# Nanobody mutations against prophage pi2 protein 40

The target is prophage pi2 protein 40 from Clostridia: MERILTIDGRQVKFKSTGAFLLKYKVQFNRDAIKDIFRLAAAIDKENNTLTDIDAFDLELFYNLVWVLAKTADPQLPPPVEWLDSFSEFPLMDIIPEISDMIFSCLTSTAPFKKK

Starting nanobody, numbered sequentially along the chain: EVKLVESGGGLVQPGGSLRLSCAASGFTSNILLMGWYRQTPGKQRDLVADINFDGKLNYGDSVKGRFTISRDNTKNTVYLQMNSLKPEDTAVYYCAALTLYPFFRWYWGQGTQVTVSS

Folding the sequences together gives this model.
Amino acid sequence: MERILTIDGRQVKFKSTGAFLLKYKVQFNRDAIKDIFRLAAAIDKENNTLTDIDAFDLELFYNLVWVLAKTADPQLPPPVEWLDSFSEFPLMDIIPEISDMIFSCLTSTAPFKKK
Amino acid sequence: EVKLVESGGGLVQPGGSLRLSCAASGFTSNILLMGWYRQTPGKQRDLVADINFDGKLNYGDSVKGRFTISRDNTKNTVYLQMNSLKPEDTAVYYCAALTLYPFFRWYWGQGTQVTVSS
């Protein structure tokens, strides 16, 4: 799956492959599935608000976005260097546009993806 | 937006059984988990059971061994088989789903009453 978004006036390519979880693990020495659920635990279930603002770690989302961008462009700089190249990086607008790509990378084990 | 519809609640005697169902509809492609919570008046919703997208099961301590969560992958439906029911299990049971899109969002059903009483 491939997609292009305009971020800070630049076209950024994103690509999802079967290697997504492994690329995340190799780059960050972390498990993406565990990180997803750990962050989800910081959300108040009834109100969909943060239960602990100090526990809410957006690093997960920056890392997910970077892995998709790095997959599309193998010459992409390391995460912090790459993010520094933008004047604005509107994470809250970007994630909704690529969340289906992230979920598709999880689907080798996801029981709700069907037909 | 995901819509959750529960069914199967009711009145039952101690030691009896009930089976709850929860069907998800709408934009269901991003569901990370589905499960059941229960609530008594004046208290927070407590986890009863959930099932993750990868099939991992979690149970509340008070229901382990008595309740079983399962899922029908073709219908986006989860079930809660409740056996050996006790008066303490009396509560409103809510179906819940956690989605990735747009950012970790919890969706809830309307709730179904389960009453365990002589």
């Amino acid at each position: 799956m491939e997609r292009i978004l305009t971020i800070d006036g630049r076209q950024v390519k994103f690509k999802s492959t079967g290697a997504f979880l492994l690329k995340y693990k190799v780059q960050f020495n972390r498990d993406a599935i565990k990180d997803i659920f750990r962050l989800a635990a910081a959300i108040d279930k009834e109100n969909n608000t943060l239960t602990d603002i100090d526990a809410f770690d957006l690093e997960l989302f920056y890392n997910l976005v970077w892995v998709l961008a790095k997959t599309a462009d193998p010459q992409l700089p390391p995460p912090v260097e790459w993010l520094d190249s933008f004047s604005e990086f509107p994470l809250m607008d970007i994630i909704p546009e690529i969340s289906d790509m992230i979920f598709s990378c999880l689907t080798s084990t996801a029981p709700f993806k069907k037909k | 937006e995901v819509k959750l519809v529960e069914s199967g609640g009711g009145l039952v005697q101690p030691g009896g059984s009930l089976r709850l169902s929860c069907a998800a509809s709408g934009f269901t492609s991003n569901i990370l988990l589905m499960g059941w919570y229960r609530q008594t008046p004046g208290k927070q919703r407590d986890l009863v059971a959930d099932i993750n997208f990868d099939g991992k099961l979690n149970y509340g301590d008070s229901v382990k061994g008595r309740f079983t969560i399962s899922r029908d992958n073709t219908k986006n439906t989860v079930y809660l088989q409740m056996n050996s029911l006790k008066p303490e299990d009396t509560a409103v049971y809510y179906c819940a789903a956690l989605t990735l899109y747009p950012f970790f969002r919890w969706y809830w059903g309307q709730g179904t009453q389960v009453t365990v009483s002589s």

All structures and binding effects here come from computation, not measurement.

## L98Y

The binder's Leu98, in CDR3, rests against target Phe37 and Ala40. Is L98Y likely to strengthen binding?

Yes, the prediction improves. Tyr98 keeps both contacts, reaches target Ile36 and hydrogen-bonds to its backbone, probably anchoring the ring against this helix. This variant becomes the reference, the design on which further mutations are made and judged.

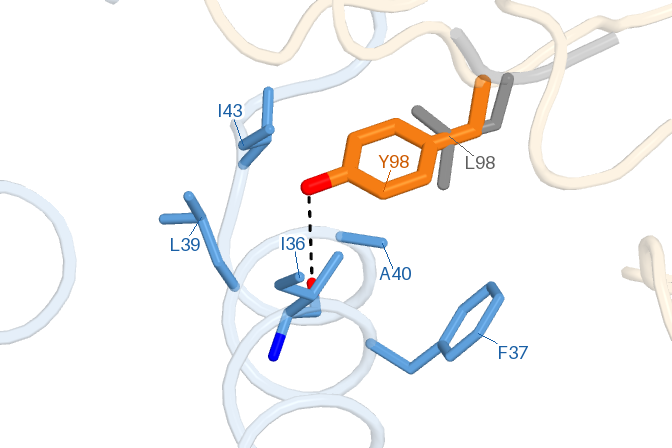
L98Y, with the old side chain gray, the new one orange, and target residues including Ile36, Phe37 and Ala40 blue. Throughout, dashed lines are the polar contacts of just the one model drawn; the description keeps to bonds found in a majority of the models.

## N52M+F103Y

Binder Asn52 (CDR2) touches target Phe37, while binder Phe103 (CDR3) sits among target Phe61, Leu91, Met92 and Ile95. Tighter or looser binding after N52M+F103Y?

Looser, by prediction. Met52 still meets Phe37. Tyr103 gains a hydrogen bond to the Met92 backbone and touches target Pro96, but leaves Phe61 and Leu91. A hydroxyl may suit this oily patch poorly, though either mutation could be responsible.

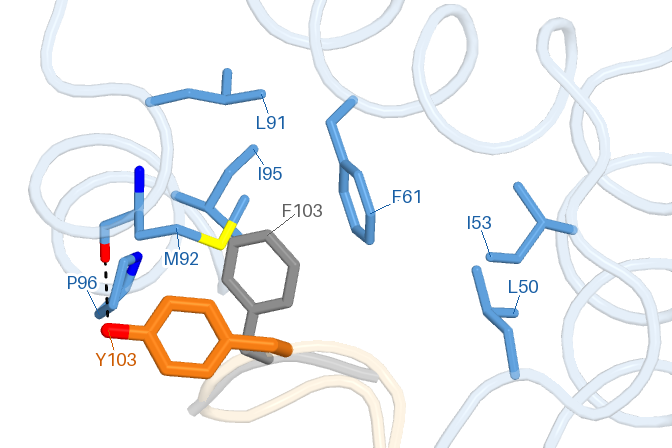
F103Y near target Phe61, Leu91, Met92, Ile95 and Pro96.

## N30W

The binder's Asn30, in CDR1, only grazes target Phe103. Up, down, or flat: binding after N30W?

Predicted binding goes far down. The variant cannot be placed reliably on the target, so contacts offer no explanation. Tryptophan may simply be too bulky here.

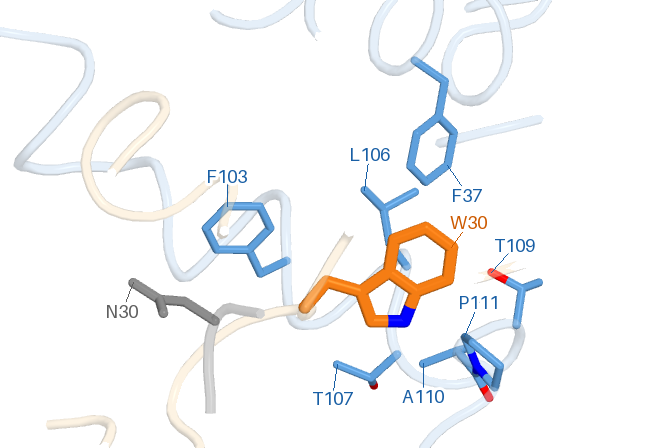
N30W near target Phe103, Leu106 and Thr107.

## F104M

Binder Phe104, in CDR3, nestles among target Ile36, Leu39, Phe61 and Leu64. Claim: the F104M variant binds better than the reference. Agree or disagree?

Disagree; it is predicted to bind far worse, with no dependable bound structure. Methionine is also hydrophobic, which suggests that this pocket needs the breadth and rigidity of a ring.

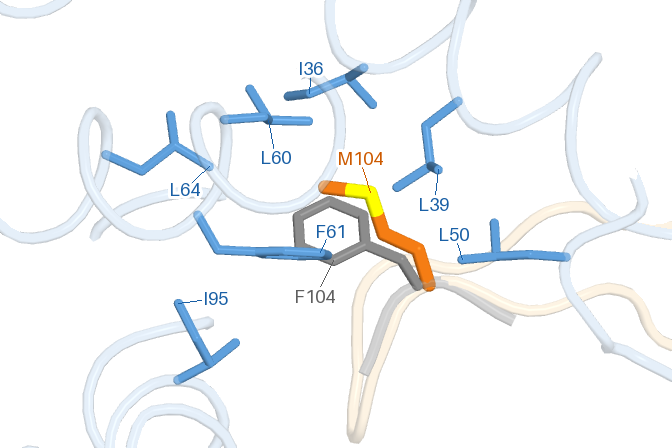
F104M among target Ile36, Leu39, Phe61 and Leu64.

## N30G+Y101H

Binder Asn30 brushes target Phe103, and Tyr101 in CDR3 lies against target Pro96 and Ser99. Is N30G+Y101H likely to strengthen binding?

Yes, according to the prediction, and both mutations join the reference. His101 stays against Pro96 and hydrogen-bonds to Ser99, while Gly30 remains peripheral. The new bond may help, or glycine may relax CDR1; the pair does not separate these effects.

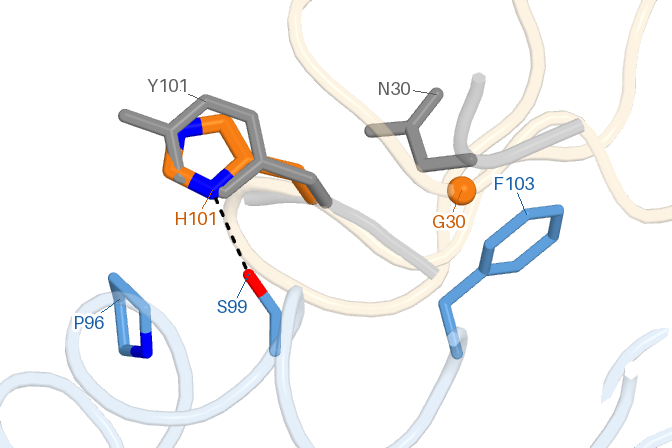
N30G+Y101H with target Pro96, Ser99 and Phe103.

## N52V+F53P+Y98F

In CDR2, Asn52 touches target Phe37, and Phe53 covers target Ile33, Phe37, Leu106 and Thr107. Binder Tyr98 now hydrogen-bonds to the target backbone at both Ile36 and Ala40. Tighter or looser after N52V+F53P+Y98F?

Looser, as modelled. Val52 keeps Phe37, Pro53 reaches only target Phe37 and Ala110, and Phe98, lacking the hydroxyl, loses both bonds. Reduced packing and lost bonds are both plausible causes.

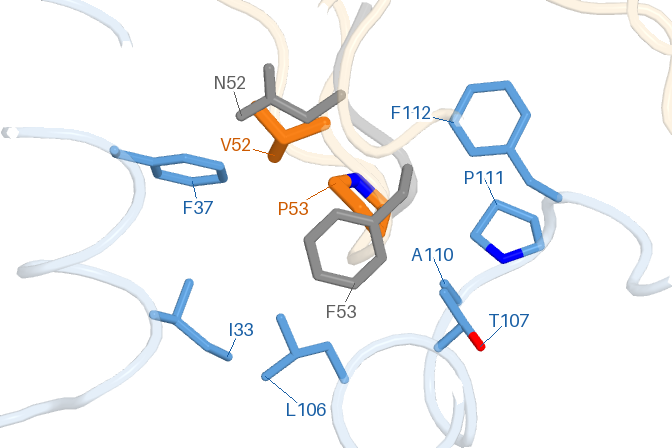
N52V+F53P near target Ile33, Phe37, Leu106 and Ala110.

## S29T+F104I+R105S

Binder Ser29 (CDR1) skims target Ser99. In CDR3, Phe104 fills its hydrophobic pocket and Arg105 leans on target Asn48. Does binding go up, down, or stay flat after S29T+F104I+R105S?

Sharply down, in the prediction. Thr29 grazes target Phe103 and Ser105 hydrogen-bonds to Asn48, but Ile104 retains only target Leu39 and Phe61, losing Ile36, Leu64 and Ile95. Given F104M, the missing ring is a likely contributor.

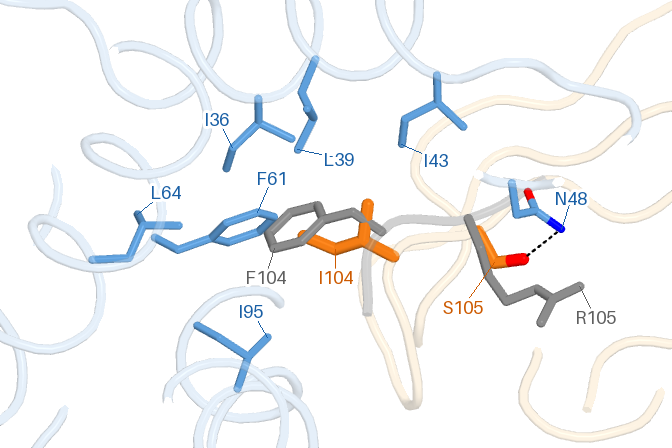
F104I+R105S with target Ile36, Leu39, Asn48 and Phe61.

## S29K+P102I+W106Q

Binder Ser29 is peripheral, and Pro102 (CDR3) meets target Pro96. Trp106 (CDR3) lies along target Ala40, Ile43 and Lys45, hydrogen-bonding to the Ala40 backbone and, through its own backbone, to target Asn48. Claim: S29K+P102I+W106Q improves on the reference. Agree or disagree?

Disagree; computed binding is far worse, and no reliable placement emerges. Glutamine may be unable to replace tryptophan's broad surface, although the other mutations could matter too.

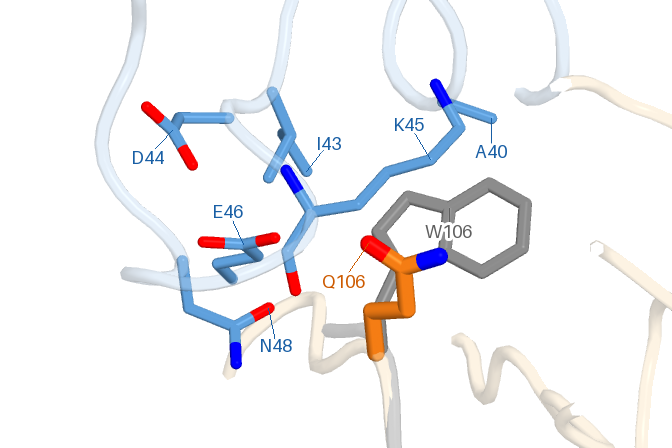
W106Q, overlaid on the reference's pose, near target Ala40, Ile43, Lys45 and Asn48.

## S29A

Binder Ser29 makes only glancing contact with target Ser99. Is S29A alone likely to strengthen binding?

No, it is predicted to weaken it. Ala29 brushes target Phe103. Elsewhere, binder Arg45 loses a salt bridge to target Glu46, and binder His101 leaves target Pro96. The local contacts do not explain why so small a mutation matters.

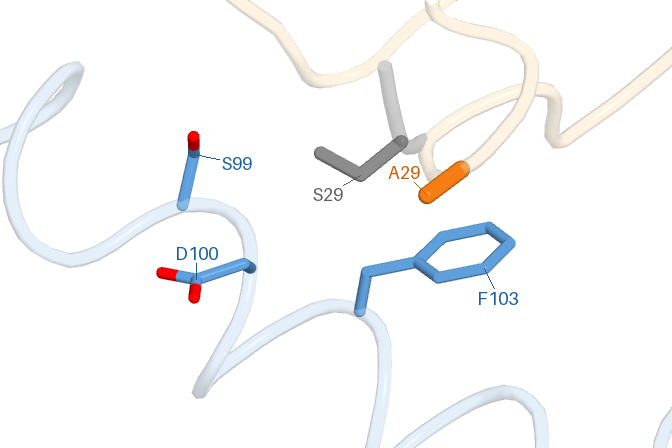
S29A near target Ser99, Asp100 and Phe103.

## F103G

The binder's Phe103 presses against target Phe61, Leu91, Met92 and Ile95. Tighter or looser after F103G?

Looser binding is expected. Gly103 abandons the patch and scarcely reaches target Ser99, while binder His101 and Pro102 both leave target Pro96. The ring probably buries hydrophobic surface and steadies the loop.

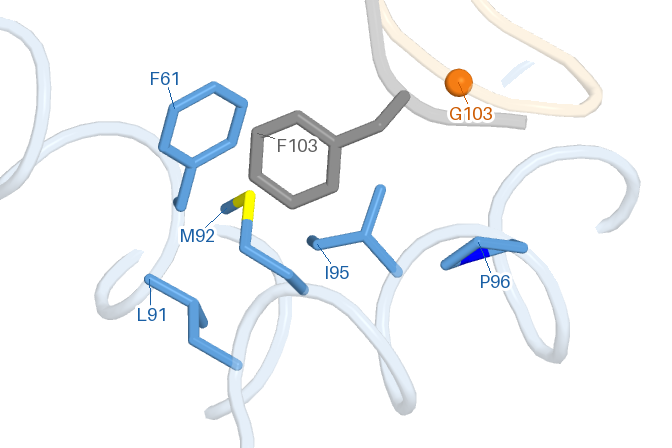
F103G beside target Phe61, Leu91, Met92 and Ile95.

## L57Q

Binder Leu57, in CDR2, has no consistent contact with the target. Up, down, or flat after L57Q?

Predicted binding is about flat, and the reference keeps leucine. Gln57 finds no lasting partner either, which probably explains why its polarity matters little.

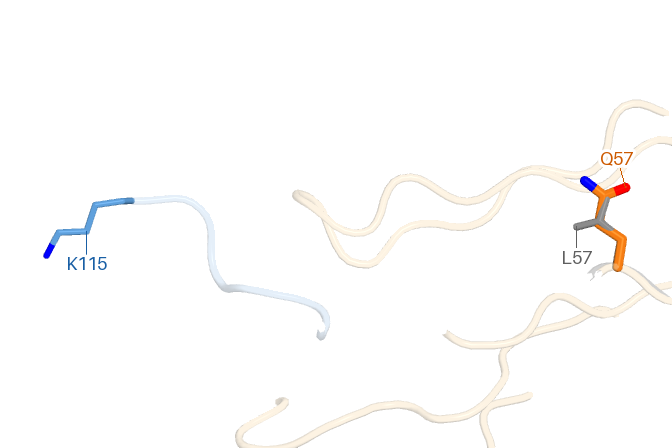
L57Q with target Lys115.

## F53M+F103W+W106P

Binder Phe53 covers the area around target Phe37, binder Phe103 the patch around target Met92, and binder Trp106 target Ala40, Ile43 and Lys45. Claim: F53M+F103W+W106P makes a better binder. Agree or disagree?

Disagree; modelled binding is much worse, and the bound arrangement is uncertain. Proline removes a large ring and a backbone hydrogen-bond donor, Trp103 may crowd its site, and Met53 gives up an aromatic face. No single cause can be isolated.

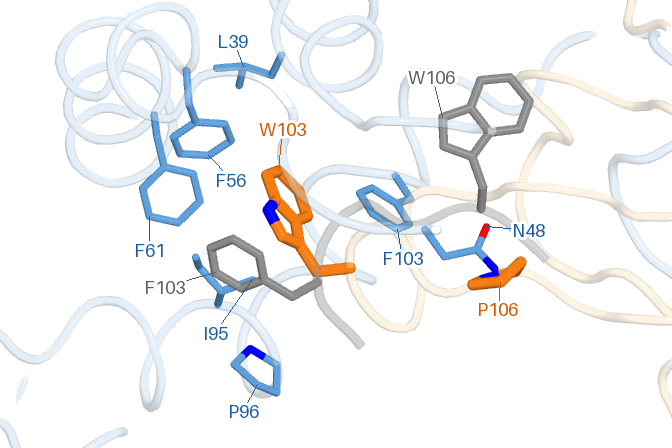
F103W+W106P near target Leu39, Asn48, Phe61 and Ile95.

## S29G+Y98W

Binder Ser29 lightly touches target Ser99, while binder Tyr98 bonds to the target backbone at Ile36 and Ala40. Is S29G+Y98W likely to strengthen binding?

No, the prediction is weaker. Gly29 has no stable contact. Trp98 spreads over target Ile36, Phe37, Leu39 and Ala40 but forms neither hydrogen bond. As with Y98F, this suggests a role for the hydroxyl, though losing Ser29 may also hurt.

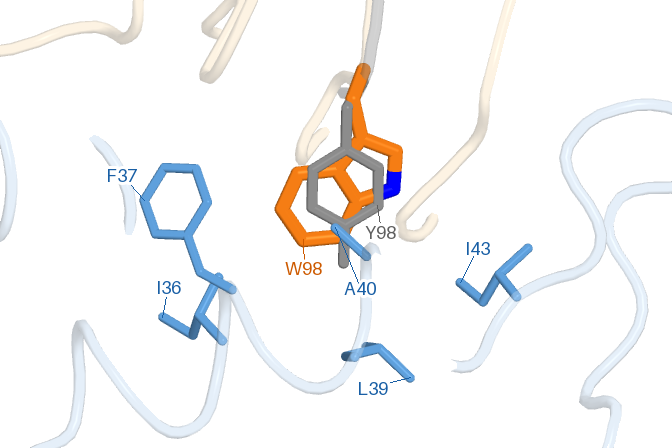
Y98W against target Ile36, Phe37, Leu39 and Ala40.

## L33R

The binder's Leu33, in CDR1, rests on target Phe37. Tighter or looser after L33R?

Far looser, as computed. Arg33 still touches Phe37, so the contacts alone do not explain the drop. Burying a charge in these hydrophobic surroundings may be costly.

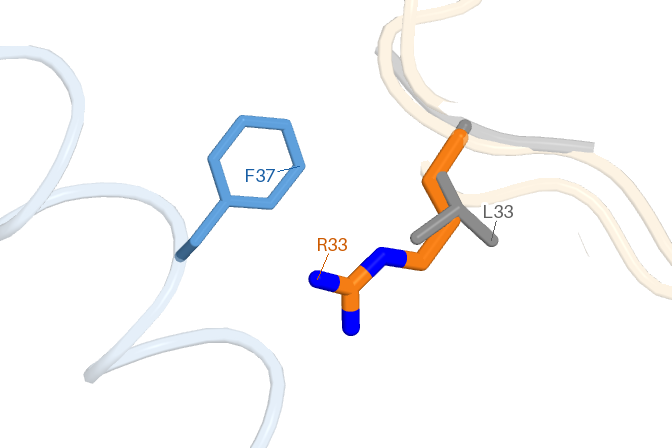
L33R beside target Phe37.

## L100N

Binder Leu100, in CDR3, lies against target Ser99, Ile102 and Phe103. Up, down, or flat after L100N?

Predicted binding goes down. Asn100 hydrogen-bonds to the Ser99 backbone but loses Ile102 and Phe103. The bond apparently fails to repay the lost hydrophobic packing.

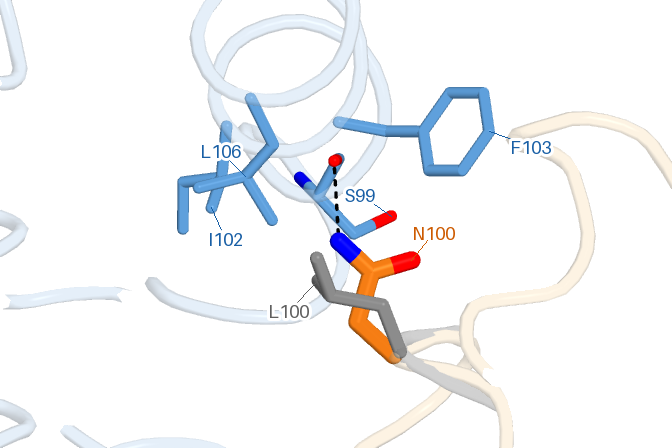
L100N near target Ser99, Ile102 and Phe103.

## S29D+N52R+P102K

Binder Ser29 skims target Ser99, binder Asn52 meets target Phe37, and binder Pro102 touches target Pro96. Claim: S29D+N52R+P102K binds better than the reference. Agree or disagree?

Agree, it is predicted to bind better, and all three mutations are kept. Asp29 grazes target Phe103, and Arg52 stays on Phe37. Lys102 retains Pro96 and hydrogen-bonds through its backbone to Ser99, while binder His101 loses both partners. Replacing proline frees a backbone NH, a plausible benefit, but the three mutations are not tested separately.

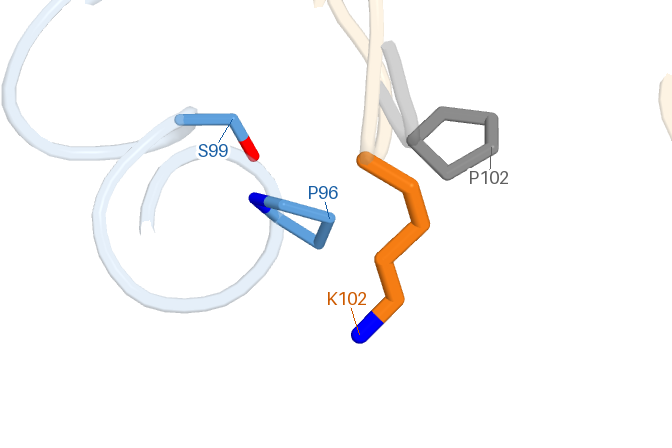
P102K with target Pro96 and Ser99.

## S29D+N30G+N52R+L98Y+Y101H+P102K

The best design overall carries these six mutations. It is predicted to bind far better than the starting nanobody, with a confidently modelled interface.

Final sequence: EVKLVESGGGLVQPGGSLRLSCAASGFTDGILLMGWYRQTPGKQRDLVADIRFDGKLNYGDSVKGRFTISRDNTKNTVYLQMNSLKPEDTAVYYCAAYTLHKFFRWYWGQGTQVTVSS

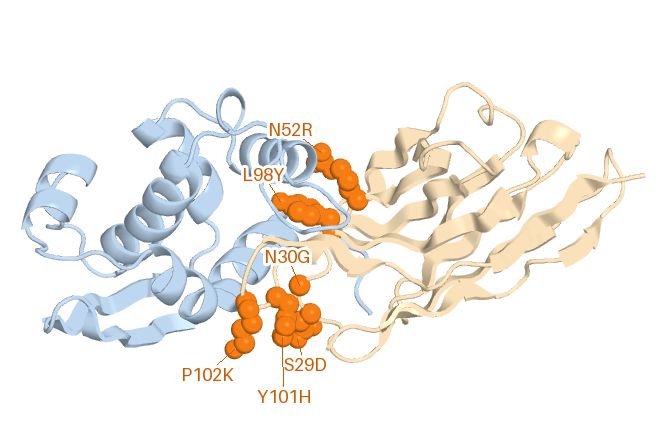
The final complex, with the target pale blue, the binder pale orange and the mutated side chains as orange spheres.

## What this target wants from a binder

The predictions favor an aromatic CDR3 against the target's hydrophobic helices. Single mutations support binder Tyr98 for packing and backbone hydrogen bonding at target Ile36, binder Phe103 and Phe104 around target Phe61, and binder Leu100 against target Ile102. On target Phe37, they favor leucine over arginine at binder position 33. Binder Phe53 and Trp106 also appear to need their rings, though that evidence comes from combined mutations.

Polar side chains can fit at binder positions 52, 101 and 102, and hydrogen bonds to target Ser99 accompany gains when the hydrophobic contacts survive. The predictions argue against bulk at binder position 30, replacing the phenylalanines of CDR3, and trading hydrophobic packing for a hydrogen bond.